How do you grip a surface where greasy side chains lie beside carboxylates and bare loop backbone? A binder has to cover the first without stranding the polar groups away from water. That is the problem at this site on our target, an L,D-TPase catalytic domain-containing protein from Eubacteriales.

Here is the target: MRRCLAVLTALLMLCTPAFAEYAIHVDVEQKRLTLFQGSKQVKHYTIATGAWDTPTPVGVFAITHRFSGEMCGFGTCFLGLNVPWGNYGIHGTNKPESIGYNASHGCIRMNVEDAEELYRLVPNGTKVIIECGPWGELGGSLRTLKNGDRSQQVRAVQRKLRALGFYQGWPDGIFGDGTQKAVDAARKAYGLSPNGLVDWALYQKLGLTPFE

And here is our starting minibinder, 69 residues long: SEVEIITQILVAKLKRLLDRNGADYVIKVRFHDDGSVTFVVTVYSKDERLLRIVRILIEDFQNLFDLVR

Predicted structure:
């Protein structure tokens, strides 16, 4: 009797239906947000993303904070992401004409109704996978980087410096004193002046090139 | 899982790119018990620009796989 109940309980625990977790895919190139439940695509939305000089972050993030209501021009709701170098999120917009374009300062814009639906569906902790196809995190043109800068280009340089053994911290996209120490060490190793900059000369020595 | 989602996205993007350029191809994907994935893309093309774009796209997605472990 108890062995049969234990077998049935184990089978029920293995076979019990559970709601698969939500995840979000953001295709920056196609301007499309896809809601996944498990590995199944369940919703699709058209979005706006960051301008080329203020790009939407590429990477794997999570929704960590949120708010709703009429606040400061966000439309109706905001889903905040744990991007280390800035305050980015998914939100409704009072500029629906921007949907489909590189129009923001990096946040992901949705039509208000779409943002409200997404807000109701997904909990905090929902993973958000953001990619820009072959453009990657370097984008189309490199910028000179220095202490105080915060960007995904900083993260790309930090990752390269860490792989080469110059940087010991996490690639968080925040150019601080640790990154400057690593930049100067790399510059010295390559015969460059330790001026604290990631300029064209250092980008070339690191083998970092933009798409195109 | 994130690995399955990222794999699905990469396969869809590769197919769209290669179909648009009229290339023949084979894409093989194997999910392993440890949560890793093996990914083999064979492209039958002499178009060096297309092959470069395919390589870059795969490299960008490898960075995403590294982020989800």
């Amino acid at each position: 009797m108890r062995r049969c109940l234990a077998v049935l309980t184990a089978l029920l625990m293995l076979c019990t239906p559970a709601f698969a977790e939500y995840a979000i895919h953001v295709d920056v190139e196609q301007k499309r947000l896809t809601l996944f439940q498990g590995s199944k695509q369940v919703k699709h939305y058209t979005i706006a993303t960051g301008a080329w000089d203020t790009p939407t972050p590429v990477g794997v993030f999570a929704i960590t904070h949120r708010f709703s209501g009429e606040m400061c021009g966000f439309g109706t709701c905001f889903l905040g992401l744990n991007v280390p170098w800035g305050n980015y999120g998914i939100h409704g917009t009072n500029k629906p004409e921007s949907i489909g374009y590189n129009a923001s300062h990096g946040c992901i814009r949705m039509n208000v109704e779409d943002a409200e639906e997404l807000y109701r569906l997904v909990p905090n902790g929902t993973k958000v996978i953001i990619e820009c196809g072959p453009w990657g995190e370097l984008g189309g043109s490199l910028r000179t980087l220095k202490n105080g800068d915060r960007s995904q280009q900083v993260r790309a340089v930090q990752r390269k410096l860490r792989a080469l053994g110059f940087y010991q911290g996490w690639p968080d996209g925040i150019f601080g004193d640790g990154t400057q120490k690593a930049v100067d060490a790399a510059r010295k190793a390559y015969g460059l002046s330790p001026n604290g900059l990631v300029d064209w000369a250092l980008y070339q020595k690191l083998g970092l090139t933009p798409f195109e | 899982s994130e690995v399955e989602i990222i794999t699905q996205i990469l396969v869809a993007k590769l197919k769209r790119l290669l179909d648009r350029n009229g290339a023949d191809y084979v894409i093989k994907v194997r999910f392993h018990d440890d949560g890793s994935v093996t990914f083999v893309v064979t492209v039958y093309s002499k178009d060096e620009r297309l092959l470069r774009i395919v390589r870059i796209l795969i490299e960008d997605f490898q960075n995403l796989f590294d982020l989800v472990r």

Every structure and outcome here is computed, with no experimental confirmation. The binder's first helix lies mainly against the target's strands, its second largely against a loop and the adjoining strands. Edits are always to the binder, and each round builds on the running best, initially this design.

We begin with Leu64Val, on the second helix, where leucine rests against the target's Gly59 and Glu131. Predicted binding is severely impaired. Valine only grazes the target's Val60 and Ile129, so it probably lacks the reach.

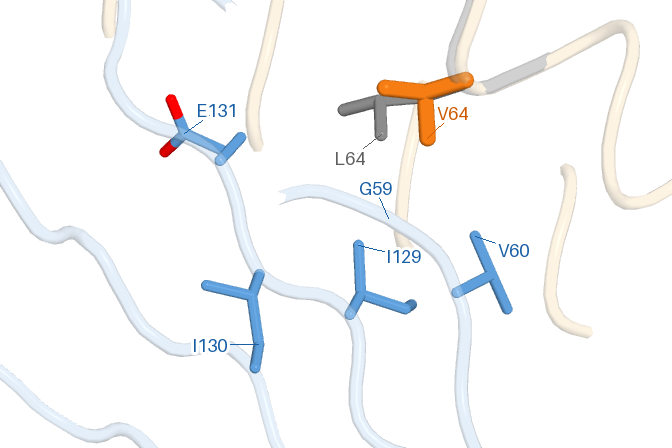
Leu64Val near target Gly59, Val60, Ile129 and Glu131, with the old side chain gray, the new one orange and the target blue. In every panel, a dashed line is a polar contact in that particular model; a bond that most other predictions lack is treated as absent in the text.

Round two, Leu64Asn, replaces the same leucine over the target's Gly59 and Glu131. This mutant's modelled binding is greatly diminished. No reliable pose emerges. Taken with valine, that suggests the position needs both length and hydrophobicity.

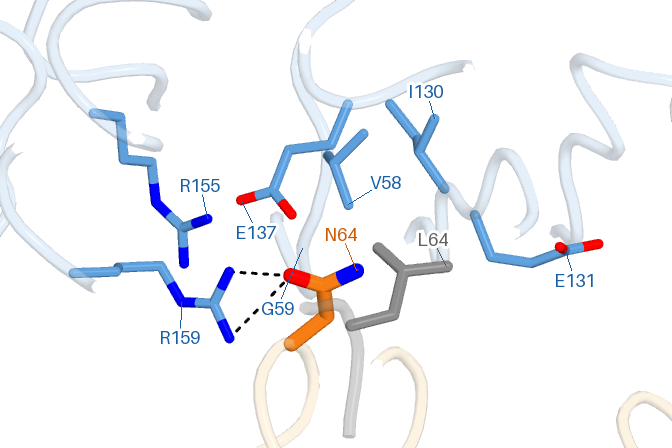
Leu64Asn among target residues including Val58, Gly59 and Glu131.

Round three is Leu57Tyr, at a second-helix leucine that lies against the target's Gly133. Per the model, it probably lowers affinity sharply. The binder cannot be placed with confidence; perhaps a ring is too bulky so near the target's backbone.

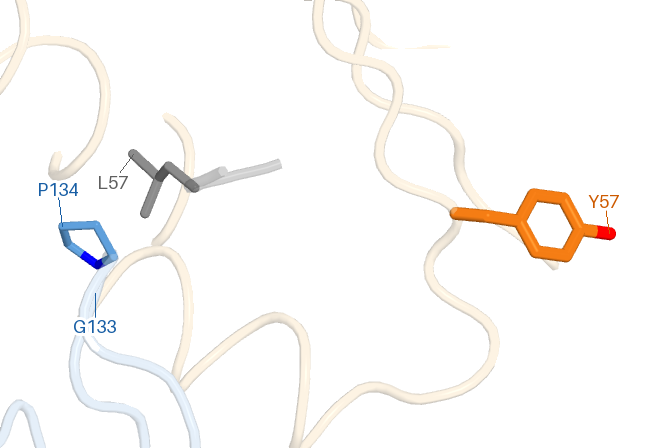
Leu57Tyr, laid onto the earlier pose, beside target Gly133 and Pro134.

Round four moves to the first helix with Glu4Leu, where glutamate just brushes the target's Ser39. Predicted binding is essentially preserved. Leucine finds no lasting partner, though the pose shifts, bringing binder Lys13 to target Glu29 and binder Ile53 to target Pro134. The position seems peripheral, and the edit is not kept.

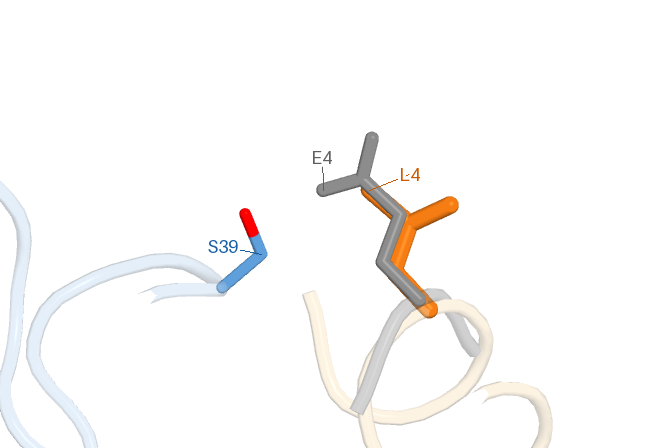
Glu4Leu beside target Ser39.

In round five, Phe61Lys replaces a second-helix ring that leans on the target's Glu131. The mutant's computed binding is greatly diminished. You might imagine a salt bridge, but no dependable pose appears. A flexible charge apparently cannot replace a broad nonpolar face.

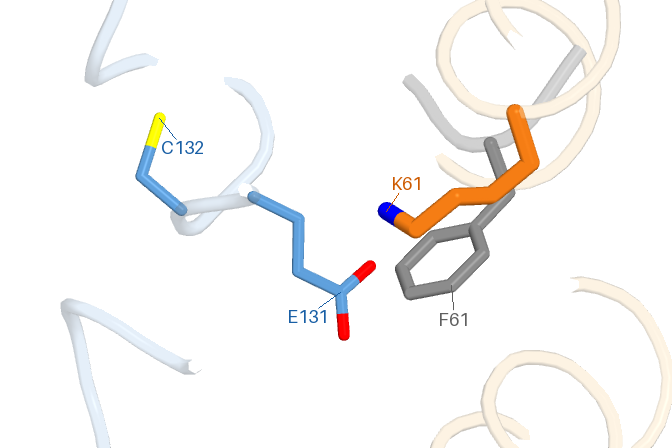
Phe61Lys beside target Glu131 and Cys132.

Round six is Arg52Tyr+Ile56Ala, on the second helix. The arginine skims the target's Phe211 and Glu212, while the isoleucine contacts its Pro134 and Phe211. Per the model, affinity probably changes little. Both new residues meet Phe211, and in a shifted pose binder Ile53 takes over Pro134. Gains may offset losses; the running best stands.

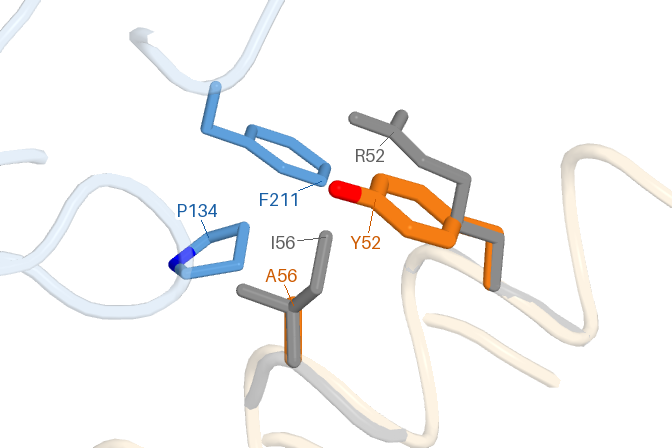
Arg52Tyr+Ile56Ala near target Pro134 and Phe211, with the old binder laid onto the new pose.

Round seven, Lys13Ser, removes a first-helix lysine that forms salt bridges with the target's Asp27 and Glu131. Predicted binding is roughly preserved. Serine holds nothing steadily, but binder Arg16 now pairs with Asp27, and binder Ile9 and Ile53 reach the target's Glu131 and Pro134. These contacts plausibly compensate. We stay with the starting design.

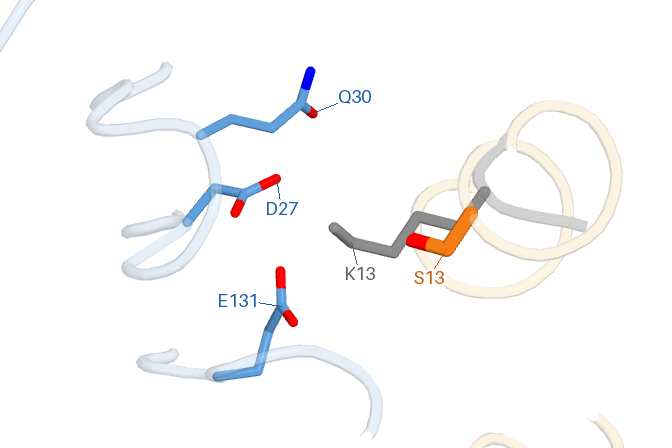
Lys13Ser near target Asp27, Gln30 and Glu131.

Round eight is Leu67Gln, at the end of the second helix, where leucine covers the target's Gly59 and Val60. This mutant's modelled binding is enhanced, and it becomes the running best. Glutamine keeps both contacts and adds a hydrogen bond to Val60's backbone, a likely source of the gain. The pose also shifts, settling binder Ile53, Asn63 and Leu64 against target Pro134, Arg159 and Val60, respectively.

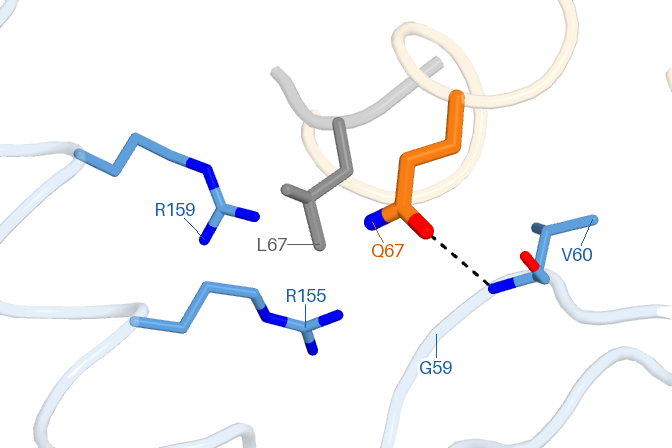
Leu67Gln with target Gly59, Val60, Arg155 and Arg159.

Round nine is Arg16Ser+Phe39Ile. The first-helix arginine touches and hydrogen-bonds to the target's Gln30; the phenylalanine, on the binder's second strand, has no regular target contact. Per the model, the pair probably boosts affinity, and both edits carry forward. The pose moves, yet neither new residue engages the target steadily. The contacts don't explain this gain, and we cannot credit either edit alone.

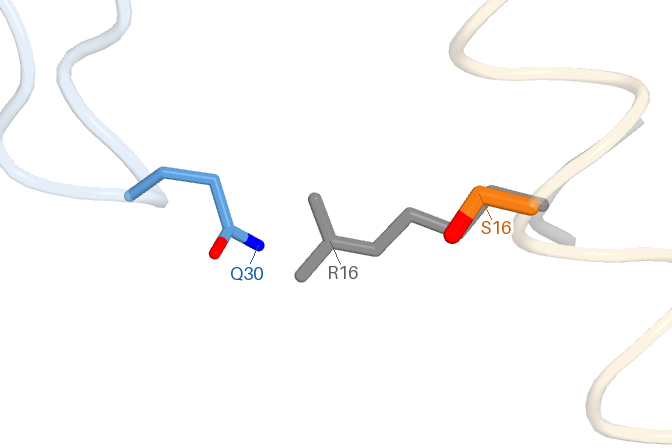
Arg16Ser beside target Gln30.

Round ten is Gln8Thr. This first-helix glutamine lies on the target's Phe36 and hydrogen-bonds to its Gln41 and Ser39 backbone. Predicted binding is impaired. The binder shifts, and threonine keeps none of those contacts, presumably because it is too short.

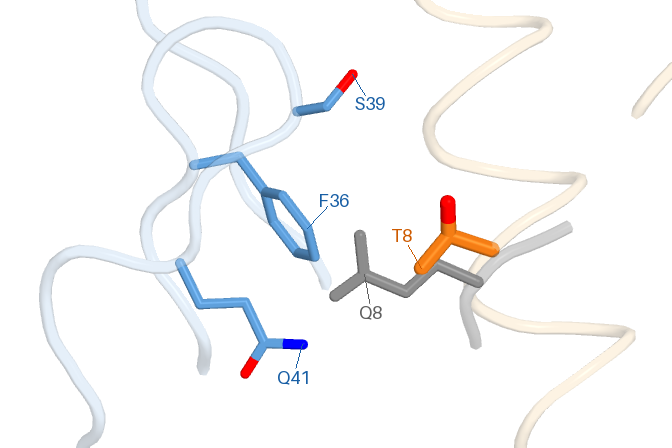
Gln8Thr with target Phe36, Ser39 and Gln41.

Round eleven, Lys13Gly, revisits the lysine, which now bridges the target's Asp27, Glu29 and Glu131. The mutant's computed binding is greatly diminished, and its placement is uncertain. Why, when serine was tolerated? Binder Arg16 is no longer there to step in, and glycine tends to loosen helices. Either could matter.

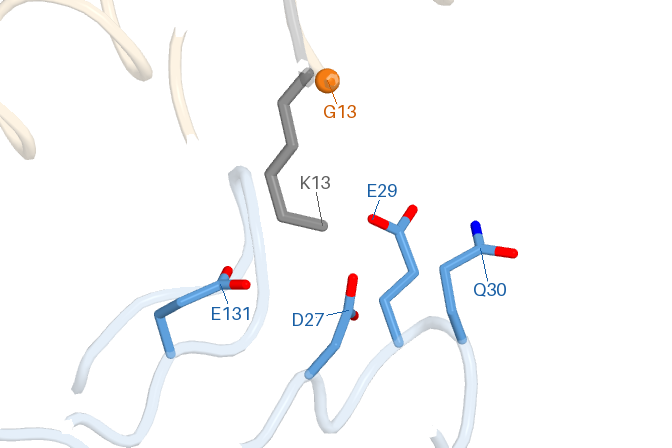
Lys13Gly, laid onto the earlier pose, near target Asp27, Glu29 and Glu131.

Round twelve is Ile9Thr, where the first helix presses on the target's His25. Per the model, it probably lowers affinity steeply. Threonine still touches His25, and a shift brings binder Glu4 against target Ser39. The contacts alone don't account for the drop; burying a hydroxyl may be costly.

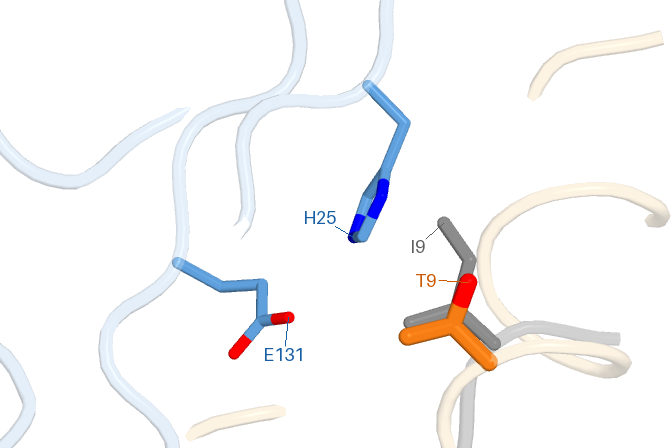
Ile9Thr beside target His25 and Glu131.

Round thirteen, Phe61Leu, returns to the ring on the target's Glu131. Predicted binding is severely impaired. Leucine loses that contact, and although binder Ile9 picks it up as the pose moves, binder Asp60 loses its hydrogen bond to the target's Gly136 backbone. With lysine also faring badly, the ring's size and shape seem to count.

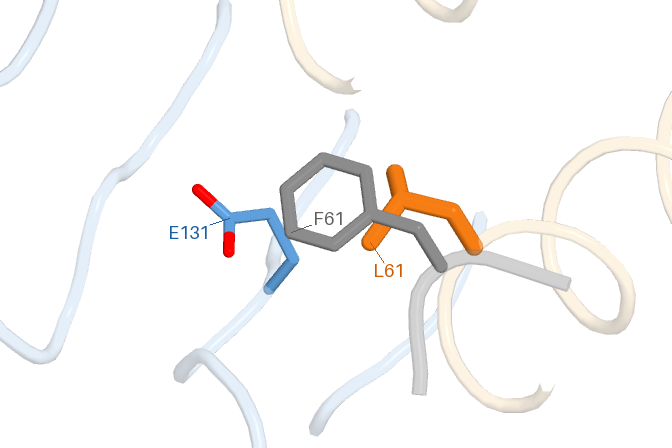
Phe61Leu beside target Glu131.

Round fourteen is Gln8Met+Lys13Arg. The glutamine engages the target's Phe36, Ser39 and Gln41, and the lysine its Asp27, Glu29 and Glu131. This mutant's modelled binding is greatly diminished, with no trustworthy pose. Methionine cannot reproduce the amide's hydrogen bonds, and arginine may fit poorly despite its charge, but we cannot separate their effects.

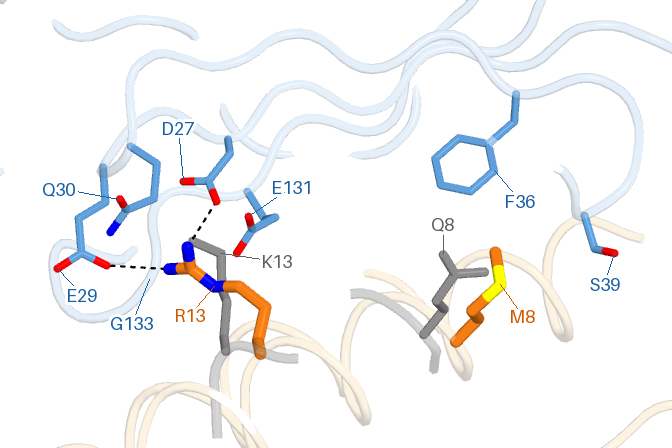
Gln8Met+Lys13Arg near target Asp27, Glu29, Phe36, Ser39 and Glu131.

Round fifteen is Asp60Asn, at a second-helix aspartate that sits against the target's Gly136 and hydrogen-bonds to its backbone. Per the model, it probably boosts affinity, giving a new running best. Asparagine still touches Gly136 but bonds instead to the backbone of target Gly133 and Pro134. The likely reason is that an amide can donate hydrogen bonds to carbonyls, which a carboxylate cannot.

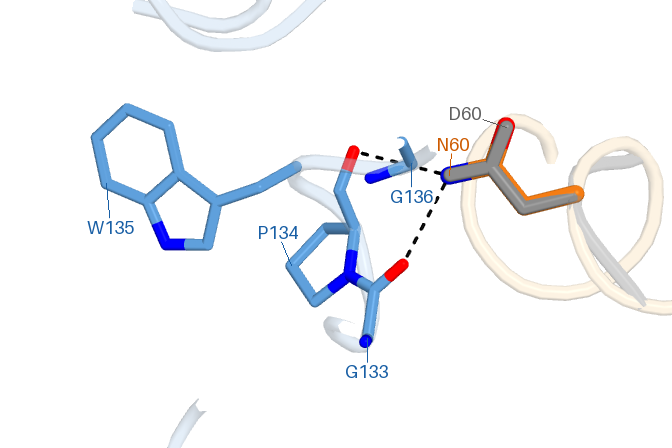
Asp60Asn beside the target loop from Gly133 to Gly136.

Round sixteen, Asn60Tyr+Asn63Thr, replaces that loop-bound asparagine and another, a turn along, that lightly touches the target's Glu137 and Arg159. Predicted binding is severely impaired. Tyrosine lies against the target's Val58, Glu131 and Gly136 without the hydrogen bonds, threonine only grazes Arg159, and binder Gln67 slips off target Gly59. The ring may push the helix aside, though neither edit is tested alone.

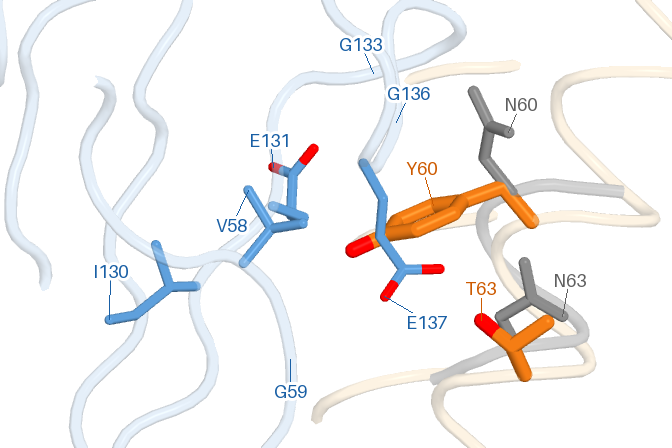
Asn60Tyr+Asn63Thr near target Val58, Gly59, Glu131, Gly136 and Glu137.

So the overall best carries Arg16Ser+Phe39Ile+Asp60Asn+Leu67Gln. It is predicted to bind far better than the start, with a confidently modelled interface.

Here is its sequence: SEVEIITQILVAKLKSLLDRNGADYVIKVRFHDDGSVTIVVTVYSKDERLLRIVRILIENFQNLFDQVR

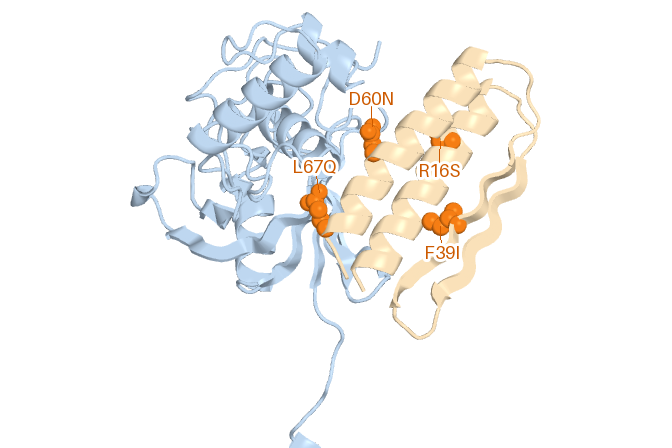
The whole final complex, target pale blue and binder pale orange, with side chains that differ from the start as orange spheres.

What does this target want, then? On the binder's first helix, the predictions favor a long amide at position 8 for the target's Phe36, Ser39 and Gln41, a hydrophobic residue at 9 against its His25, and lysine at 13 facing its carboxylates, at least once binder Arg16 is gone. Serine at 16 and isoleucine at 39 are favored as a pair, for unclear reasons.

On the second helix, they favor leucines at 57 and 64 over the target's Gly133 and Gly59, phenylalanine at 61 against its Glu131, and amides at 60 and 67 that hydrogen-bond to its backbone. Binder positions 4, 52 and 56 look more forgiving. The predictions argue against extra bulk at 57, glycine at 13, a short side chain at 8, and smaller or more polar replacements at 9, 61 and 64.